The target was a DUF413 domain-containing protein from Shewanella.

Target sequence: MSNLKFRLSASHFYDDANFPRGFNRCGEFTRVQAELLTLYGLNMRALAAGMLLAENEEEQHFINVVNGIEAANTLIEFTWLKYMSLVTTPKRFFSLSGERNLSKQPALMPSSEY

Starting antibody Fv, numbered sequentially along each chain: VH: QVQLQQSGAELVKPGASVKLSCKASGYTFTSSPMYWVKQRPGQGLEWIGEIYPSSGNTNFNEKFKSKATLTVDKSSSTAYMQLSSLTSEDSAVYYCTRPPPGDYWGQGTLVTVSA VL: DIQMTQSPASLSVSVGETVTITCRASENILNRLAWYQQKQGKSPQLLVYATDKLEDGVPSRFSGSGSGTQYSLKINSLQSEDFGSYYCQHRLVVPATFGGGTKLEIK

Backbone model:
């Protein structure tokens, strides 16, 4: 049983400022990726910030990936890197599809710096 | 001091297999993955794959997935790469390398495939 | 796989000159880019990781920059020991592919 050893977060992770329709309906994440962010995102953020120590090889590898030391090789790692790229990039307003730019005013970026 | 000591040069015939070794010392072997890199004479670097010594988990460049097999022996702190069904395209220097902290490379193992 | 395109393929320069080597990724690699130096007959050595972080012991005349898909390695005031080959590598996802290399030769 080679299940995910990454610890499930104590509560769900949301980012309404950057994703007002949620992760699943923004056009940037697959359904599985959006679920991973929701279920594991608080622990992803805590590990990335050094506020949570790794308890296993998968979590330690995640920290190394966030710090640019090792290449991502799991869906959790790629999902978090994509999340960070989206929330740290200045927003652009597009009339394409519309799913990324539903915010009516600039929101403060989440405190999600590595 | 960290060292990655690789096995000696190999002269092999097409169709054979060869097993290369990379003995690690000076750090905790299970604290870092081991990468393998190919360099054909006068050419650039190709990432082959990686192995995590604690779990044995591997990831490969798809180009090498059927060519290379990666294993470790934790008791001897040694990583192995077996290359199968050798052709002249497999003639190269092969490196083992440990990513940061402290980037370390083995001295390389020359494999020559000659009819 | 992410393709890394490195330029120039070779460069002939004099000691004391400033050199810039570029690397383009086929997709955004989120600053996960490393630079290596390989001297003739030696193993590669890491110079820079995460775009602009110098590995311990690397002279300050080396610097990295870039973002997204475009990255550069700059060598200020080239020294005789800097001649050799230079490679970029992304470290975003496996496989962590290398660029094709830049051979830096003395003029």
């Amino acid at each position: 049983m080679s299940n995910l050893k990454f610890r499930l977060s104590a509560s769900h992770f949301y980012d309404d400022a950057n994703f007002p329709r949620g992760f699943n309906r923004c056009g940037e994440f697959t359904r599985v990726q959006a679920e991973l962010l929701t279920l594991y995102g608080l622990n992803m953020r805590a590990l990335a910030a050094g506020m949570l120590l790794a308890e296993n090889e998968e979590e330690q590898h995640f920290i190394n990936v966030v710090n640019g030391i090792e290449a991502a090789n799991t869906l959790i790692e790629f999902t978090w890197l994509k999340y960070m790229s989206l929330v740290t990039t200045p927003k652009r307003f597009f009339s394409l599809s519309g799913e990324r730019n539903l915010s009516k005013q600039p929101a403060l970026m989440p405190s999600s710096e590595y | 001091q960290v060292q990655l000591q690789q096995s000696g040069a190999e002269l092999v015939k097409p169709g054979a297999s060869v097993k290369l070794s990379c003995k690690a010392s000076g750090y905790t072997f299970t604290s870092s993955p081991m990468y393998w890199v190919k360099q054909r004479p006068g050419q650039g670097l190709e990432w082959i794959g990686e192995i995590y010594p604690s779990s044995g988990n591997t990831n490969f460049n798809e180009k090498f997935k059927s060519k290379a097999t990666l294993t470790v022996d934790k008791s001897s702190s040694t990583a192995y790469m077996q290359l199968s069904s050798l052709t002249s395209e497999d003639s190269a220097v092969y490196y083992c390398t440990r990513p940061p902290p402290g980037d370390y490379w083995g001295q390389g193992t020359l494999v020559t495939v000659s009819a | 796989d992410i393709q890394m395109t490195q330029s120039p393929a070779s460069l002939s320069v004099s000691v004391g000159e400033t050199v810039t080597i570029t690397c383009r990724a086929s997709e955004n690699i989120l600053n996960r880019l490393a630079w290596y130096q390989q001297k003739q007959g030696k193993s590669p050595q890491l110079l820079v990781y995460a775009t602009d972080k110098l590995e311990d012991g690397v002279p300050s005349r080396f610097s990295g920059s870039g973002s997204g898909t475009q990255y550069s390695l700059k060598i200020n005031s080239l020294q005789s020991e800097d001649f050799g080959s230079y490679y970029c590598q992304h470290r975003l996802v496996v496989p962590a592919t290398f660029g094709g290399g830049t051979k830096l030769e003395i003029k």

All structures and binding changes here were computed predictions, and none was confirmed by measurement.

## Variant 1: CDR-L3

In the modelled complex, light-chain A96W bound far less favorably than the baseline, the starting Fv. Alanine had only grazed target A71, and with tryptophan no reliable binding mode emerged. The indole was probably too bulky for the site, so alanine stayed.

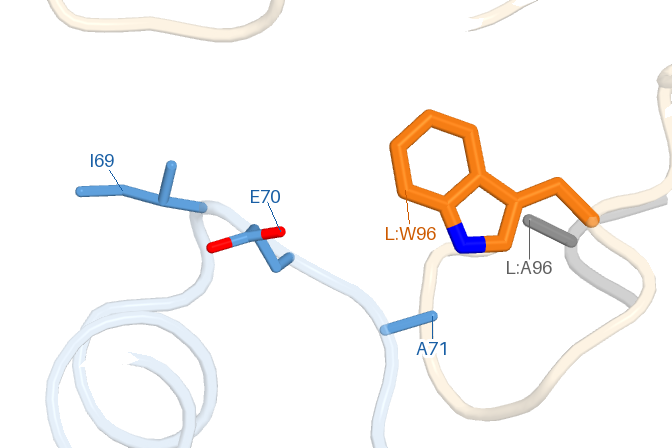
Light-chain A96W beside target I69, E70 and A71, with the old side chain gray, the new one orange and the target blue. Only one of the repeated predictions is pictured each time, with dashes for its possible hydrogen bonds; the text counts only contacts that most of the models share.

## Variant 2: CDR-L1

The predicted verdict on light-chain R32K was neutral. Arginine had hydrogen-bonded to the backbone of target V65 and V66 and rested against G68. Lysine retained the V66 bond and G68 contact, suggesting that another long, positive donor could do the job. The baseline kept arginine.

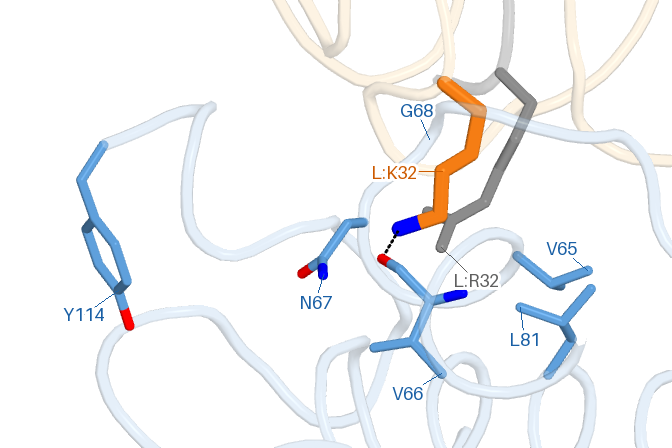
Light-chain R32K near target V65, V66 and G68.

## Variant 3: CDR-L1

Light-chain L30F with R32Y was predicted to be a much weaker binder than the baseline. Leucine had lain against target L81 and S85, next to arginine's backbone bonds. The aromatic pair could not be placed with confidence, so neither mutation could be blamed alone. Both were dropped.

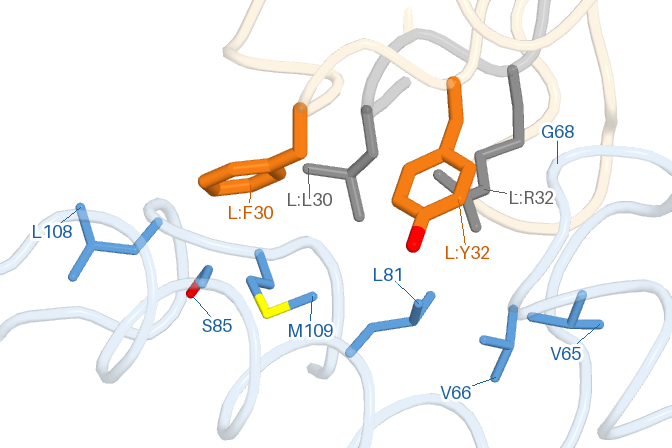
Light-chain L30F and R32Y near target V65, V66, L81 and S85.

## Variant 4: CDR-H1 and light-chain framework

For heavy-chain Y35N with light-chain Y49S, computed binding was greatly weakened, and both were discarded. Y35 had brushed target E70 and A71, while Y49 had no consistent target contact. Those sparse contacts did not explain why the docking became uncertain, though the rings may have supported neighboring loops.

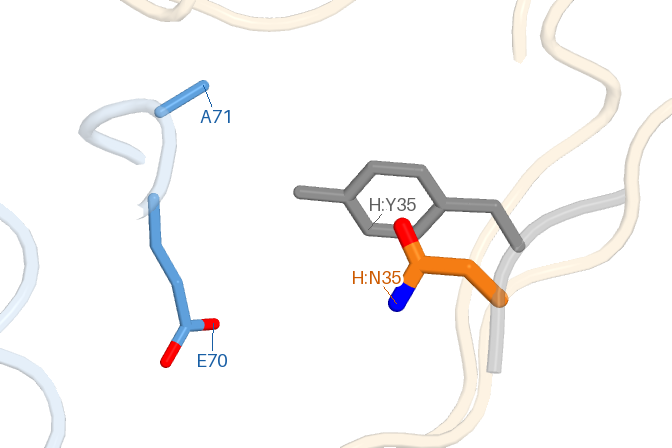
Heavy-chain Y35N beside target E70 and A71.

## Variant 5: CDR-L2

Predicted binding for light-chain A50T seemed level with the baseline. Alanine had skimmed target N67 and G68, and threonine added a hydrogen bond to the N67 backbone. That bond may only have repaid the cost of displacing water. The mutation was not kept.

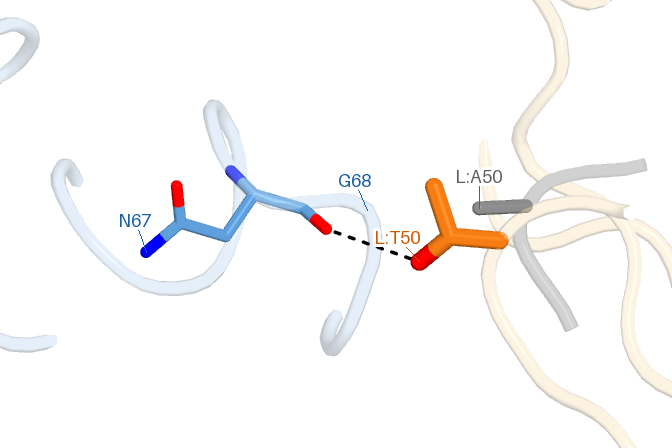
Light-chain A50T beside target N67 and G68.

## Variant 6: CDR-H2

Heavy-chain Y52K bound more favorably in the model and became the baseline. Tyrosine had packed against target E57 and H61 and hydrogen-bonded to H61, E70 and N73. Lysine touched just N73, bonding to its backbone. Heavy-chain E50 also settled against N73, while heavy-chain P33 lost target E70. Positive charge may have suited these acidic surroundings, although no salt bridge to the target appeared.

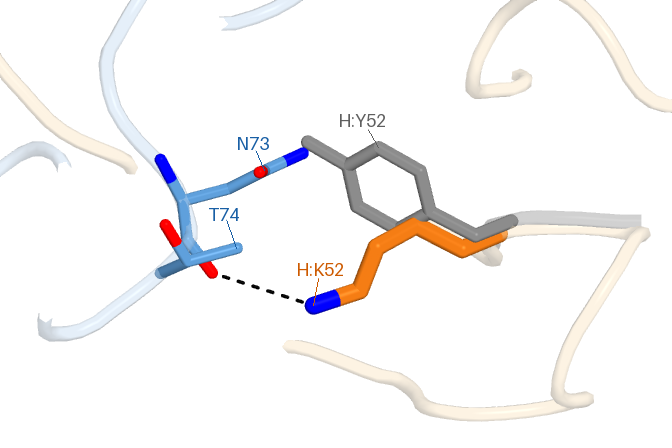
Heavy-chain Y52K near target N73 and T74, with the old binder laid onto the new pose.

## Variant 7: CDR-L3

On the new baseline, light-chain A96W was predicted to be strongly destabilizing for binding. Alanine's faint contact with target A71 again gave way to an uncertain complex, consistent with a lack of room. It was set aside.

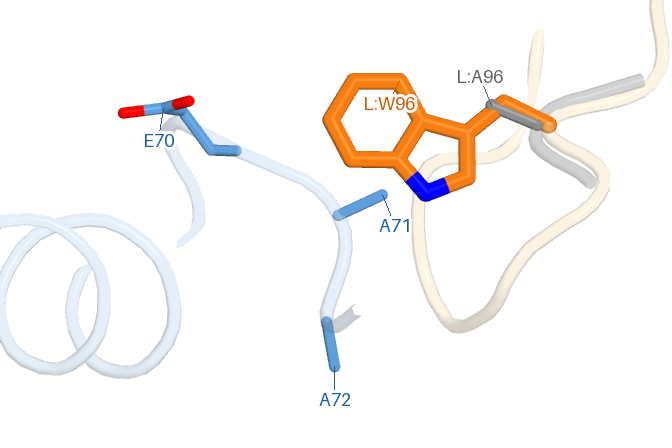
Light-chain A96W near target E70, A71 and A72, with the variant laid onto the earlier design's pose.

## Variant 8: light-chain framework

Set against the baseline, light-chain Y49L was a weaker predicted binder and was not retained. Leucine reached target I69, where tyrosine had made no lasting contact. However, heavy-chain E50 lost its packing on target N73, heavy-chain K52 lost its bond there, and light-chain R91 came off target A71. The new hydrophobic contact apparently cost more elsewhere than it gained.

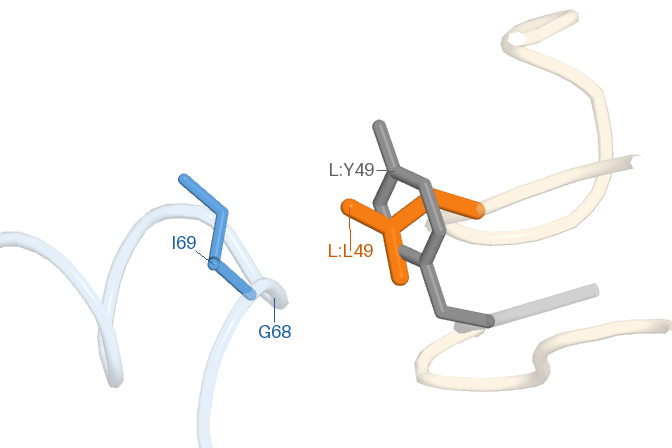
Light-chain Y49L beside target G68 and I69.

## Variant 9: CDR-L1

With light-chain R32A, computed binding fell far below the baseline, so arginine stayed. Alanine could not supply the side-chain hydrogen bonds to the target V65 and V66 backbone, and no convincing complex formed. Given that lysine was tolerated, reach and a charged donor seemed to be what mattered.

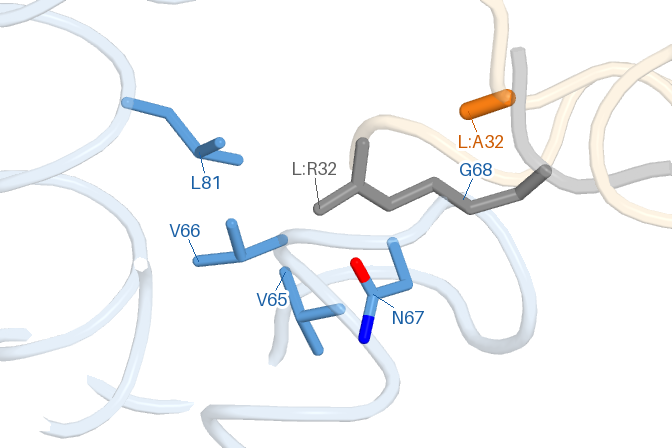
Light-chain R32A near target V65, V66 and G68.

## Variant 10: CDR-H2

Predicted affinity for heavy-chain E50N with K52I seemed far lower than the baseline's. Both original residues had packed against and hydrogen-bonded to target N73, and the variant had no dependable pose. Disrupting that polar cluster was a plausible cause, but the mutations' effects could not be separated. Neither was kept.

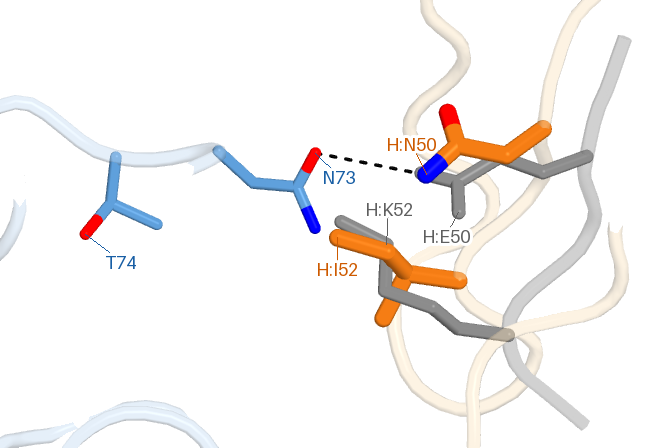
Heavy-chain E50N and K52I near target N73 and T74.

## Variant 11: CDR-H1 and CDR-H3

In the model, heavy-chain S32E with P100Y bound more favorably, and both entered the baseline. Serine had scarcely met target E70, and proline had only brushed I69 and E70. The pose shifted, with tyrosine covering target N64, I69 and E70 and glutamate sitting near the like-charged E70. Broader ring packing may have outweighed that repulsion, but neither mutation was tested alone.

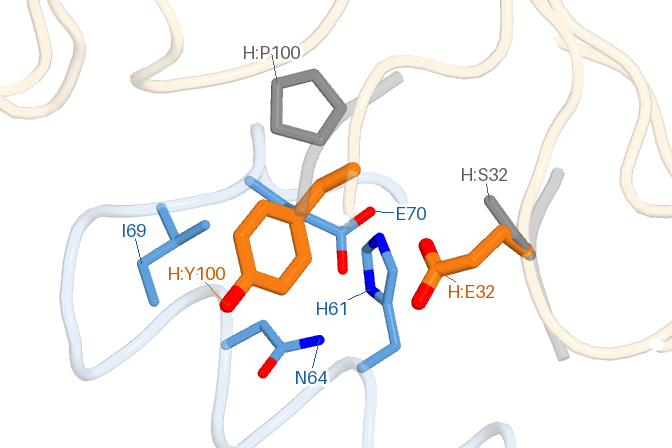
Heavy-chain S32E and P100Y near target N64, I69 and E70.

## Variant 12: CDR-H3

Heavy-chain P99T was predicted to stabilize binding and was carried forward. Proline had grazed target E70, and threonine made similarly faint contact with I69 and E70. Next door, heavy-chain Y100 gained packing and a hydrogen bond with target Q60. Light-chain L30 picked up target S85, while heavy-chain K52 let go of N73. Removing proline's constraint may have let the loop seat its tyrosine better.

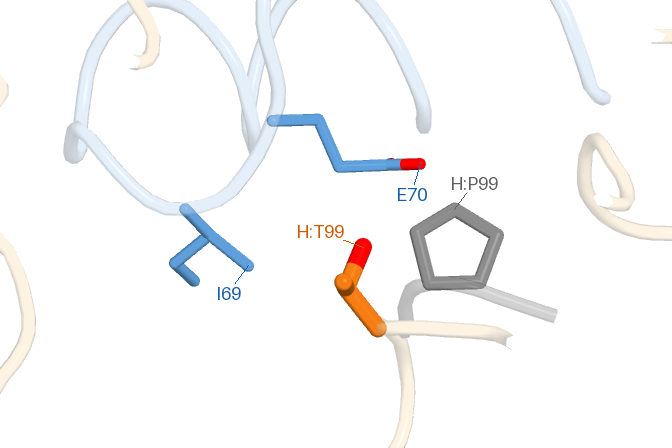
Heavy-chain P99T beside target I69 and E70.

## Variant 13: CDR-L3

Against this baseline, light-chain A96W was a far weaker predicted binder and was rejected. Tryptophan packed against target E70 and A71, where alanine had just skimmed A71, but the pose moved. Light-chain L30 gained target L81 and M84, and light-chain R32 gained packing on V66. Meanwhile heavy-chain P33 left target H61, and heavy-chain E50 and S54 lost their bonds to N73 and E57. The ring seemed to fit only by prying the heavy chain away.

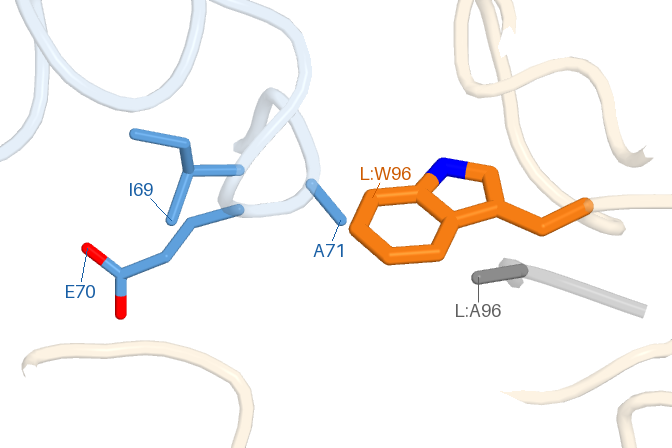
Light-chain A96W beside target I69, E70 and A71.

## Variant 14: CDR-L3

For light-chain V93I, computed binding was essentially unchanged. Both side chains leaned on target F78, so the extra carbon apparently added little to an existing hydrophobic contact. Valine remained.

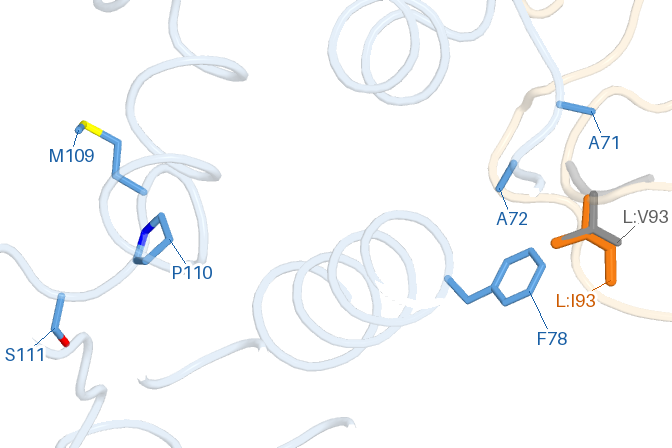
Light-chain V93I near target A71, A72 and F78.

## Variant 15: CDR-L1

Predicted binding for light-chain L30M seemed stronger, making it the new baseline. Leucine had been resting on target S85, whereas methionine packed against L81. Its flexible, unbranched side chain probably fitted this hydrophobic patch of helix better.

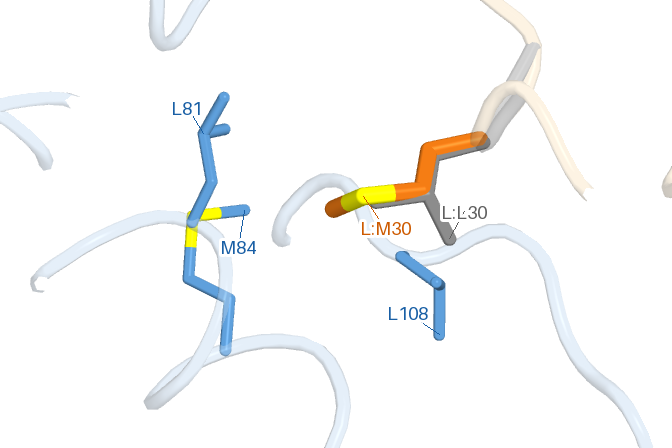
Light-chain L30M near target L81 and M84, with the old binder laid onto the new pose.

## Variant 16: CDR-H1 and CDR-L2

In the modelled complex, heavy-chain P33Q with light-chain A50S bound far less favorably, and both were dropped. Glutamine traded proline's packing on target H61 for a hydrogen bond to N73. Serine bonded to the target N67 backbone, which alanine had merely brushed. Heavy-chain T99 lost the packing it had by then developed on target I69 and E70. Since threonine had made the same N67 bond harmlessly, P33Q was the likelier cause, though it was never isolated.

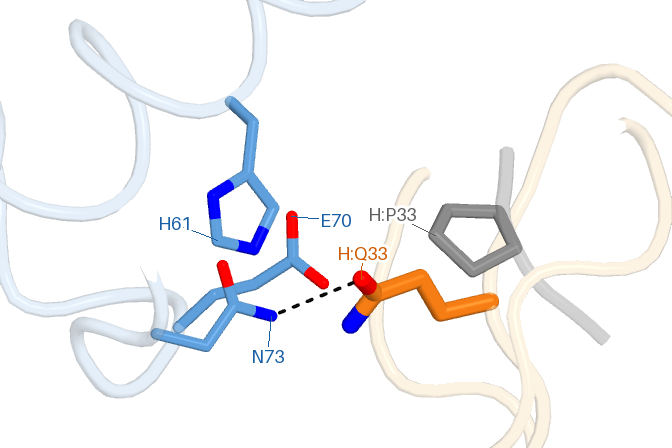
Heavy-chain P33Q near target H61, E70 and N73.

## The resulting design

The best design was variant 15, carrying heavy-chain S32E, Y52K, P99T and P100Y plus light-chain L30M. It had a confidently modelled interface and was predicted to bind far better than the start.

Final sequence: VH: QVQLQQSGAELVKPGASVKLSCKASGYTFTSEPMYWVKQRPGQGLEWIGEIKPSSGNTNFNEKFKSKATLTVDKSSSTAYMQLSSLTSEDSAVYYCTRTYPGDYWGQGTLVTVSA VL: DIQMTQSPASLSVSVGETVTITCRASENIMNRLAWYQQKQGKSPQLLVYATDKLEDGVPSRFSGSGSGTQYSLKINSLQSEDFGSYYCQHRLVVPATFGGGTKLEIK

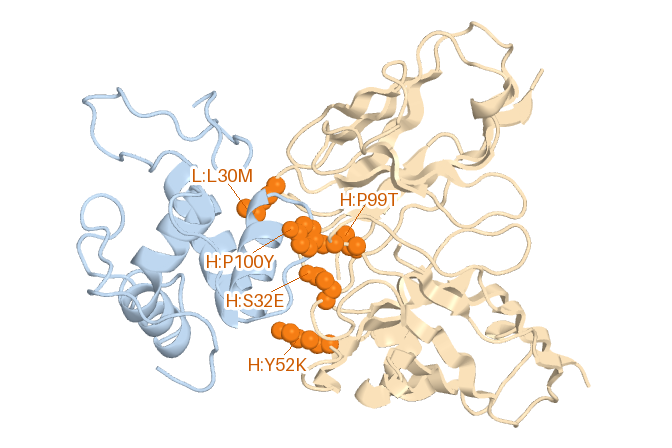
The whole final complex, with the target pale blue, the binder pale orange and the changed side chains as orange spheres.

The predictions favored a close grip on the target's G68–N73 loop and the helices beside it. On the light chain, that meant a long, positive donor at 32 for the target V65–V66 backbone, flexible methionine at 30 for L81, and valine or isoleucine at 93 for F78. Light-chain R91 bonded to the target I69 backbone, and light-chain L92 and V94 paired backbone to backbone with A72, though these three were never varied.

On the heavy chain, the favored combination was threonine at 99 and tyrosine at 100, together covering target Q60, N64, I69 and E70. Heavy-chain P33 rested on target H61, while heavy-chain E50 and S54 supplied polar partners for target N73 and E57. Lysine was preferred to tyrosine at heavy-chain 52, although its direct contacts did not persist.

The predictions argued against tryptophan at light-chain 96, shortening light-chain R32 to alanine, and replacing light-chain Y49, which ended up against target I69. They also disfavored gaining a local contact at the expense of the heavy chain's existing hold on the target.